# Tuning a nanobody against putative caspase recruitment domain-containing protein 17P

The nanobody covers two kinds of surface on putative caspase recruitment domain-containing protein 17P: a group of helices, and a stretch of loops and a short strand near the end of the chain. All structures and effects described here are computed, and none has been confirmed by experiment.

Target sequence: MADKVLKEKRKQFIRSVGEGTINGLLGELLETRVLSQEEIEIVKCENATVMDKARALLDSVIRKGAPACQICITYICEEDSHLAGTLGLSAGPTSGNHLTTQDSQIVLPS

Starting nanobody: DVQLVESGGGLVQPGGSLRLSCAASGFLFKYFLNGWFRQAPGKEREFIGAISPLGGSTYYAVSEKGRFTISRDNSKNTLYLQMNSLRPEDTAVYYCAAGNASFGPGDSREVYTYWGQGTLVTVSS

A model of the two together, with the target as the first chain:
């Protein structure tokens, strides 16, 4: 479950995230209606440091449940590949026997 | 409240085509790995293919080799499986699923958290 992943990675996220990714996540969470404008402003205004904003953001998303947590994971993987790598959020290798790509409908496993 | 509902299953003749739909509520498909699986009577649940989050890259089991196409309409929050050149061995219950690509390979059931109840496809004369 995506909420379990964010709980396990909480300390690493807080230490590693930059303010740009926090602002991007807040924008995504507003657009998807996970957080209200008021909740966004609480994160920004009641938390002075980047680390305090990261705590408030992550804990708010975890309280919203697993689907909300998935939005964060997907955003990080797509928009902050360095942070995704630091947190270990990359997909594992495929099984090797059954996967093709969008640009090719046929991939033979090696 | 998370729910996946498949539709579009039914009886089709060999060589025919069928389009399955999967509507999601309680979450947005575009943030998840989306997969299609099937289970024939007496067999294990089999991976058909998947579409990646956001970018929409598709992956297919080698055994499906060009007969099936996965697509997603994010505005309708709906996942599709277009099946062509159907054969009797395609008879199965078809499941849509949503998961997290960070948990492992996209063809593994273990990465999928949410599952529909399935829709039956019967390919017979």
């Amino acid at each position: 479950m995506a909420d379990k992943v964010l709980k396990e990675k909480r300390k690493q996220f807080i230490r590693s995230v930059g303010e740009g990714t926090i602002n991007g996540l807040l924008g995504e969470l507003l657009e998807t209606r996970v957080l209200s404008q008021e909740e966004i402003e609480i994160v920004k205004c009641e938390n002075a440091t980047v680390m305090d904003k990261a705590r408030a953001l992550l804990d708010s998303v975890i309280r919203k449940g697993a689907p909300a947590c998935q939005i964060c994971i997907t955003y990080i993987c797509e928009e902050d590949s360095h942070l995704a790598g630091t947190l270990g959020l990359s997909a594992g290798p495929t099984s090797g026997n059954h996967l093709t790509t969008q640009d090719s409908q046929i991939v033979l496993p090696s | 409240d998370v729910q996946l509902v498949e539709s579009g299953g039914g009886l089709v003749q060999p060589g025919g085509s069928l389009r399955l739909s999967c509507a999601a509520s309680g979450f947005l498909f575009k943030y998840f790995l989306n997969g299609w699986f099937r289970q024939a009577p007496g067999k294990e649940r089999e991976f058909i293919g998947a579409i990646s989050p956001l970018g929409g890259s598709t992956y297919y089991a080698v055994s499906e080799k060009g007969r099936f196409t996965i697509s997603r309409d994010n505005s309708k929050n709906t996942l599709y499986l277009q099946m062509n050149s159907l054969r009797p061995e395609d008879t199965a219950v078809y499941y849509c699923a949503a998961g997290n690509a960070s948990f492992g390979p996209g063809d593994s059931r273990e990465v999928y958290t949410y599952w529909g109840q399935g829709t039956l496809v019967t390919v017979s004369s």

Residues are numbered sequentially along each chain, without an antibody numbering scheme. At the start, binder Y31 lies against target E28, T32, I71 and T74, while the binder's backbone at positions 60 to 62 hydrogen-bonds to that of target H98 and T100. Each step mutates the baseline, the best design so far, and is compared with it.

## CDR1 and CDR3

Step 1 makes F27->L in CDR1, and predicted affinity rises. Both side chains rest against target P67, so the contacts do not explain the gain, though leucine may fit the small proline ring more easily than phenylalanine does. L27 joins the baseline.

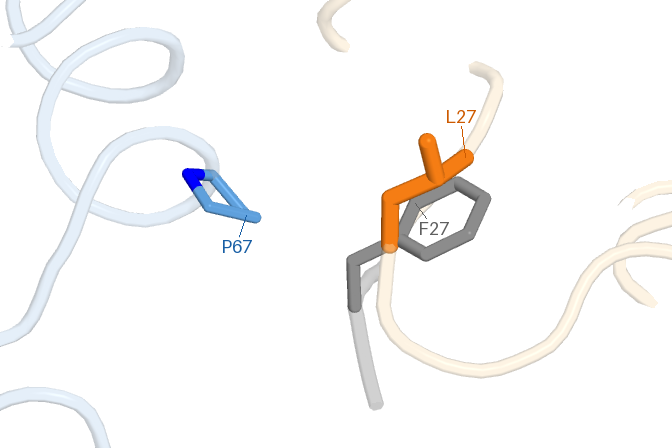
F27->L beside target P67, with the old side chain in gray, the new one in orange and the target in blue. Only one of the repeated predictions is pictured each time, with dashes for its possible hydrogen bonds; the description keeps to bonds found in a majority of the models.

In step 2, S108->Y in CDR3 is predicted to diminish binding sharply. The serine has no lasting contact with the target, and the tyrosine variant cannot be placed on it reliably. A bulky ring may disturb the shape of the loop. S108 stays.

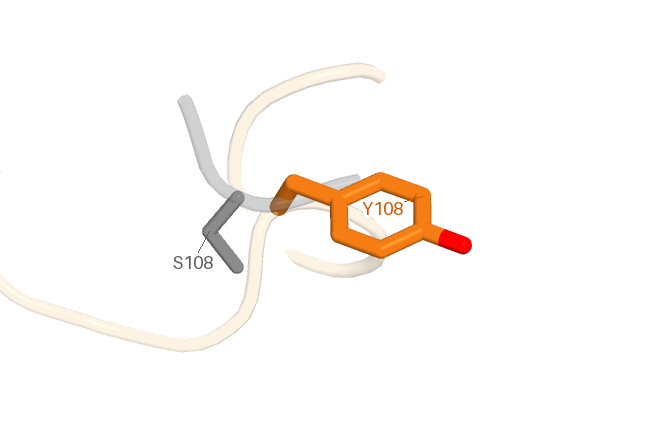
S108->Y laid onto the earlier design's pose, with no target residue close enough to be drawn.

## Around the target's helices

Step 3 pairs L54->K in CDR2 with S102->T in CDR3, and the variant underperforms in silico. The lysine keeps leucine's contacts with target T74 and E78 and adds a salt bridge to E28. The threonine still meets target L89 but lacks serine's hydrogen bonds to the backbone of S90. As the nanobody moves, its V62 reaches target H98 and its T113 leaves target M1.

An exposed salt bridge often barely repays the cost of stripping water from its charges, but this step alone cannot assign the loss to either mutation. Neither is kept.

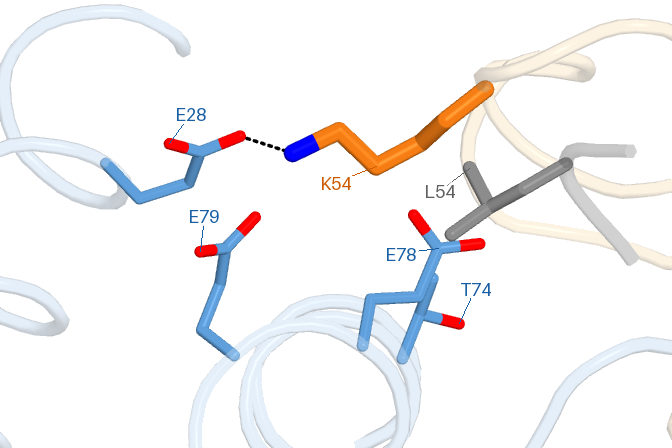
L54->K with target E28, T74, E78 and E79.

With P53->I in step 4, predicted affinity falls steeply. This CDR2 proline sits against target A91, whereas the isoleucine variant has no dependable docked arrangement. Proline restricts the backbone and may hold a turn that isoleucine cannot, and it remains in the baseline.

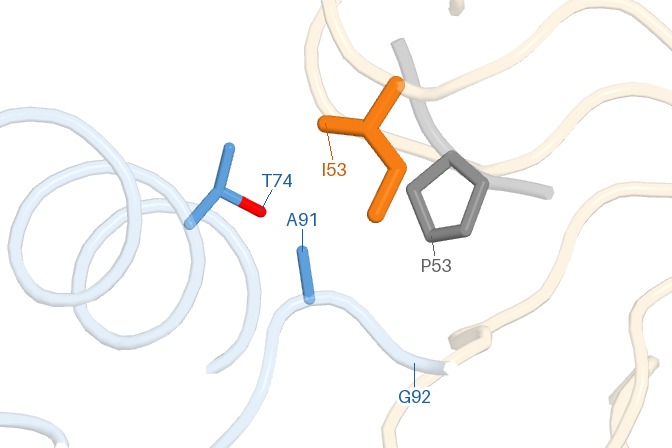
P53->I with target T74, A91 and G92.

Step 5 introduces G26->N in CDR1, and the predicted effect is strongly negative. Glycine grazes target P67, while asparagine finds no consistent partner. The nanobody resettles, bringing its L28 against target P67 and I71 and its P53 against T74, so added contacts need not mean a better design. The loop may depend on backbone angles that glycine adopts most easily. G26 is retained.

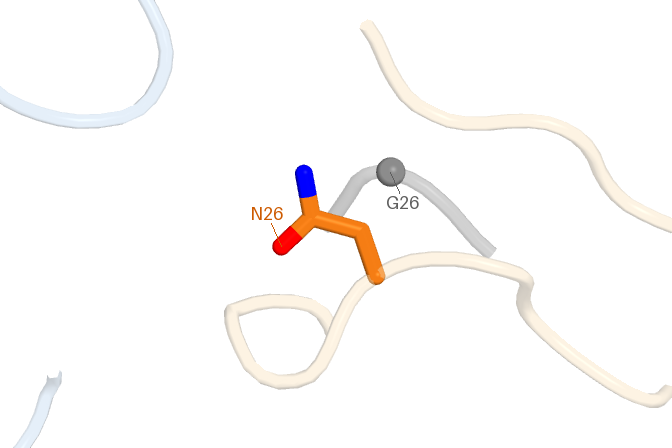
G26->N with the old binder laid onto the new pose and no target residue near enough to be drawn.

After G55->T in step 6, predicted binding is essentially unchanged. Threonine brushes target E78 from a CDR2 position that had no regular contact. In the altered pose, binder P53 meets target T74 and binder Y59 loses target I106, changes that may offset each other. The baseline keeps G55.

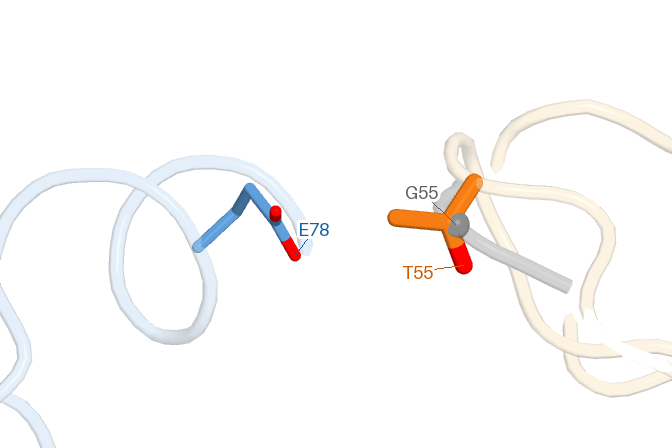
G55->T beside target E78.

## Near target Q70 and the loop after the helices

Step 7 tests N100->R in CDR3, and predicted binding is greatly reduced. Asparagine lies against target Q70 and hydrogen-bonds to it, a natural pairing of two amides. With arginine, the nanobody's placement becomes uncertain, suggesting that a long, charged side chain suits this spot poorly. N100 stays.

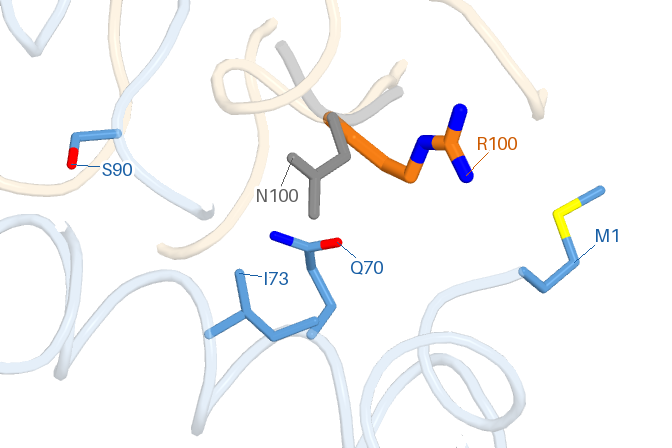
N100->R with target M1, Q70, I73 and S90.

L33->S in CDR1, step 8, underperforms in silico by a wide margin. Leucine makes no persistent target contact, yet the serine variant yields no trustworthy complex. One plausible reading is that the hydrophobic side chain supports the binding loops from within the nanobody. The mutation is dropped.

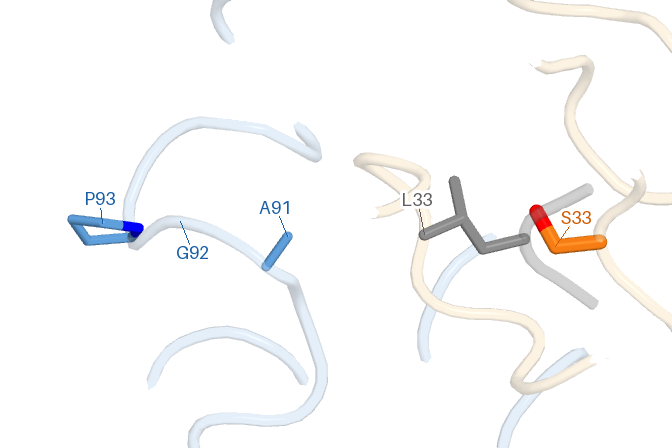
L33->S with target A91, G92 and P93.

## CDR3, from the target's strand to its N-terminus

Step 9 makes G106->P, which is predicted to boost binding. Glycine has no stable partner, whereas proline lays its ring against L99 in the target's strand. The nanobody adjusts its position, and its T58, Y60 and V62 gain backbone hydrogen bonds to target Q102, T100 and H98, respectively; the latter two bonds also appear in the starting design. Binder Y59 loses target I106.

Proline probably helps both by adding nonpolar surface and by stiffening the loop. P106 is carried forward.

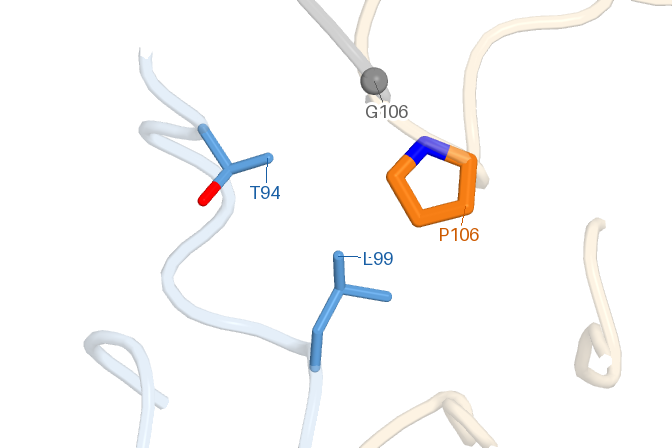
G106->P with target T94 and L99.

For T113->D in step 10, the predicted effect is positive. A glancing contact with target M1 becomes a fuller one, and in the new pose binder Y114 also meets M1. Binder V62 loses target L99, and binder D107 loses a hydrogen bond to target H98. The gain may come from closer packing around M1, since no salt bridge appears for the new charge. D113 enters the baseline.

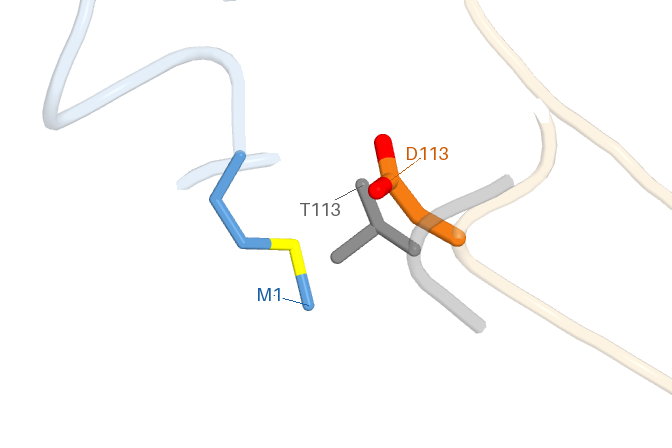
T113->D beside target M1.

Step 11 applies N100->R to the current baseline, and predicted affinity falls. This time the variant can be placed: arginine only skims target M1, A2, V5 and Q70, replacing asparagine's close contact and hydrogen bond with Q70. Several loose contacts seem a poor trade for a well-aligned one. N100 is kept.

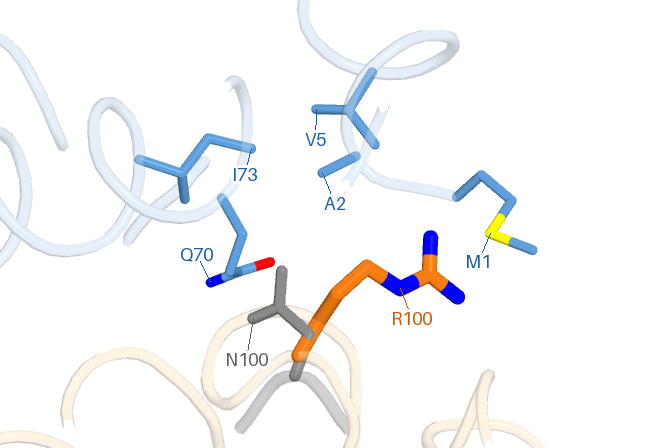
N100->R with target M1, A2, V5, Q70 and I73.

## Across the helices and the strand

Step 12 combines F32->Y in CDR1 with F103->L in CDR3, and predicted binding is improved. Tyrosine keeps the contact with target Q70 but not the one with P67. Leucine takes over phenylalanine's place against target V5, pairing two aliphatic side chains. The nanobody also moves, and its V62 regains target L99. This step alone cannot divide the credit, and both mutations are carried forward.

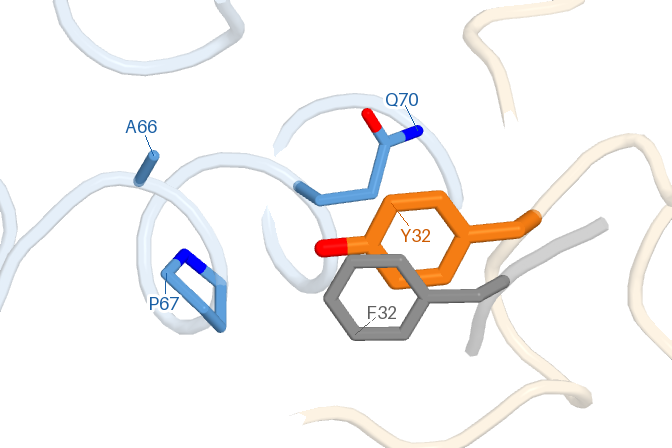
F32->Y with target A66, P67 and Q70.

In step 13, Y59->W in CDR2 and D113->S in CDR3 are together predicted to diminish binding. Tyrosine sits firmly against target T101, while the larger tryptophan only grazes T94, T100 and T101. Serine makes a fainter contact with target M1 than aspartate does, and binder L103 loses target V5. Looser packing at either mutated position could be responsible. Y59 and D113 remain.

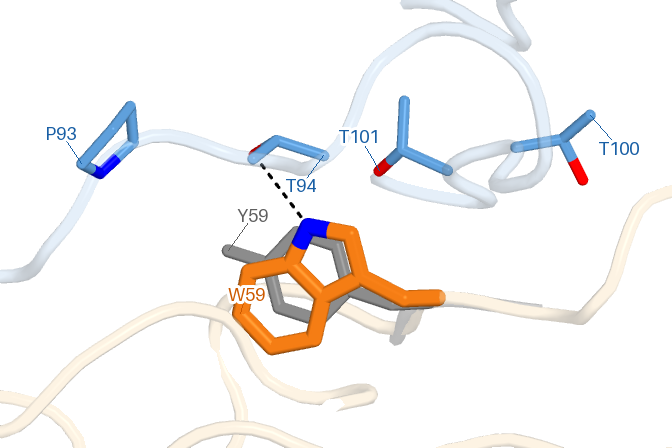
Y59->W with target P93, T94, T100 and T101.

Step 14, G56->Y in CDR2, has a negative predicted effect. A light touch on target Q105 gives way to an equally light one on E78. The large ring finds little to rest against, and the loop may miss glycine's flexibility. The baseline keeps G56.

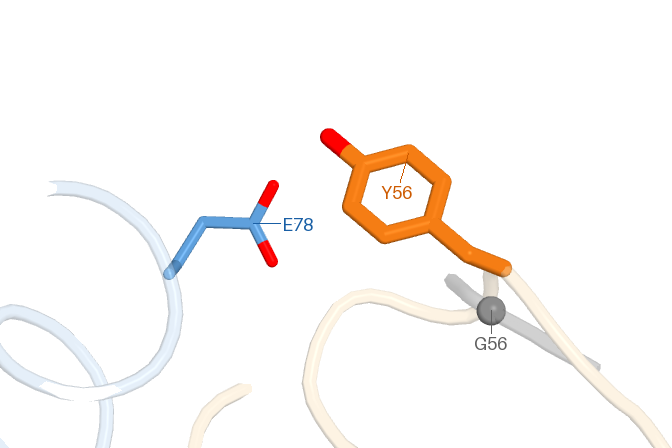
G56->Y beside target E78.

Y32->F in step 15 leaves predicted binding about the same. Phenylalanine holds the contact with target Q70 and recovers P67. The hydroxyl therefore seems dispensable, which points to F103->L as the likely source of the gain in step 12. Y32 stays in the baseline.

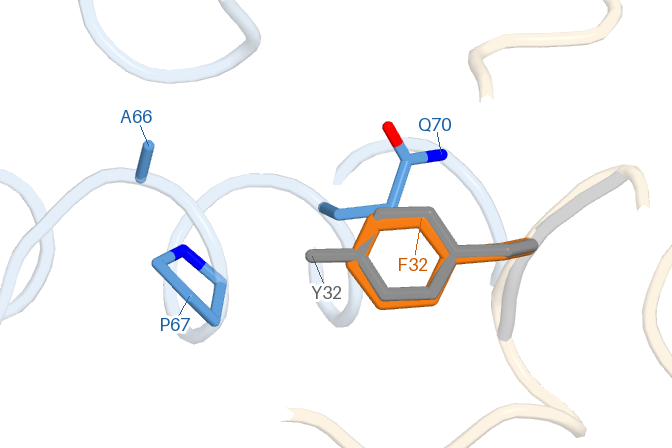
Y32->F with target A66, P67 and Q70.

Step 16 makes S102->T on its own, and predicted affinity holds roughly steady. Either residue lies against target L89, and binder L103 loses target V5 at no clear cost. This suggests that L54->K caused the loss in step 3, although the baseline has changed since then. S102 is retained.

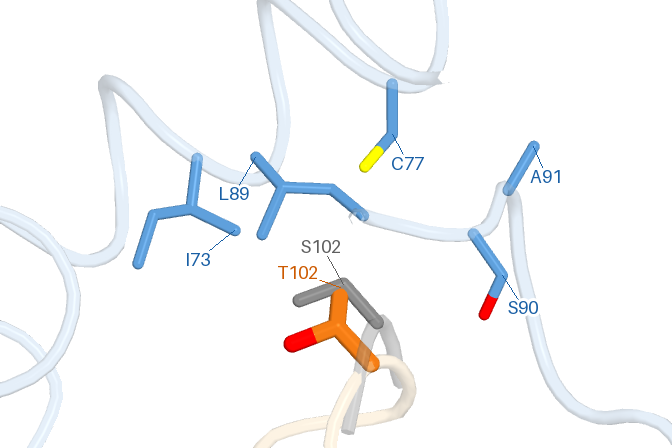
S102->T with target I73, C77, L89, S90 and A91.

## The whole interface

The best design is the one from step 12, carrying F27->L, F32->Y, F103->L, G106->P and T113->D. It far outperforms the start in silico, and its interface is predicted with confidence.

Final nanobody: DVQLVESGGGLVQPGGSLRLSCAASGLLFKYYLNGWFRQAPGKEREFIGAISPLGGSTYYAVSEKGRFTISRDNSKNTLYLQMNSLRPEDTAVYYCAAGNASLGPPDSREVYDYWGQGTLVTVSS

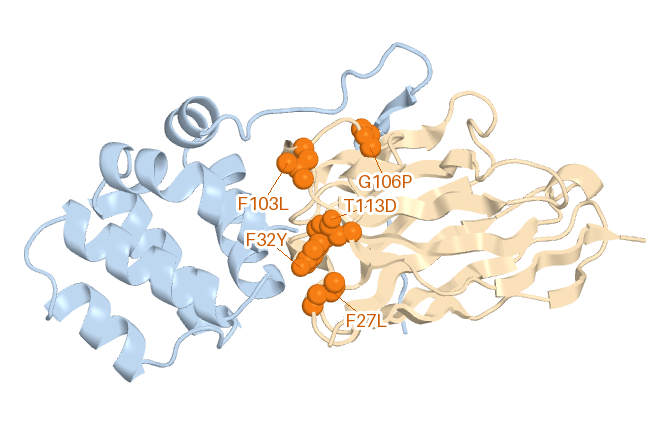
The final complex, with the target in pale blue, the binder in pale orange and the side chains that differ from the start as orange spheres.

On the helices, the predictions favor nonpolar and aromatic side chains: binder L27 against target P67, L54 against T74 and E78, and either phenylalanine or tyrosine at position 32 against Q70. Binder Y31 lies across this face and hydrogen-bonds to target E28, and binder L28 meets target T32, though no step tests either. Binder position 100 favors compact asparagine over arginine beside target Q70.

Along the strand, the favored design pairs the backbone of binder T58, Y60 and V62 with the target's, sets Y59 against target T101, and places P106 beside target L99. Near the target's N-terminus, the predictions favor binder D113 with Y114 against M1, and probably leucine at position 103 near V5. Serine or threonine serves at binder position 102, next to target L89.

The predictions argue against larger side chains at binder G26, G56 and S108, against isoleucine in place of P53, and against serine in place of L33. These residues have little or no contact with the target, but they may shape the loops that carry the interface.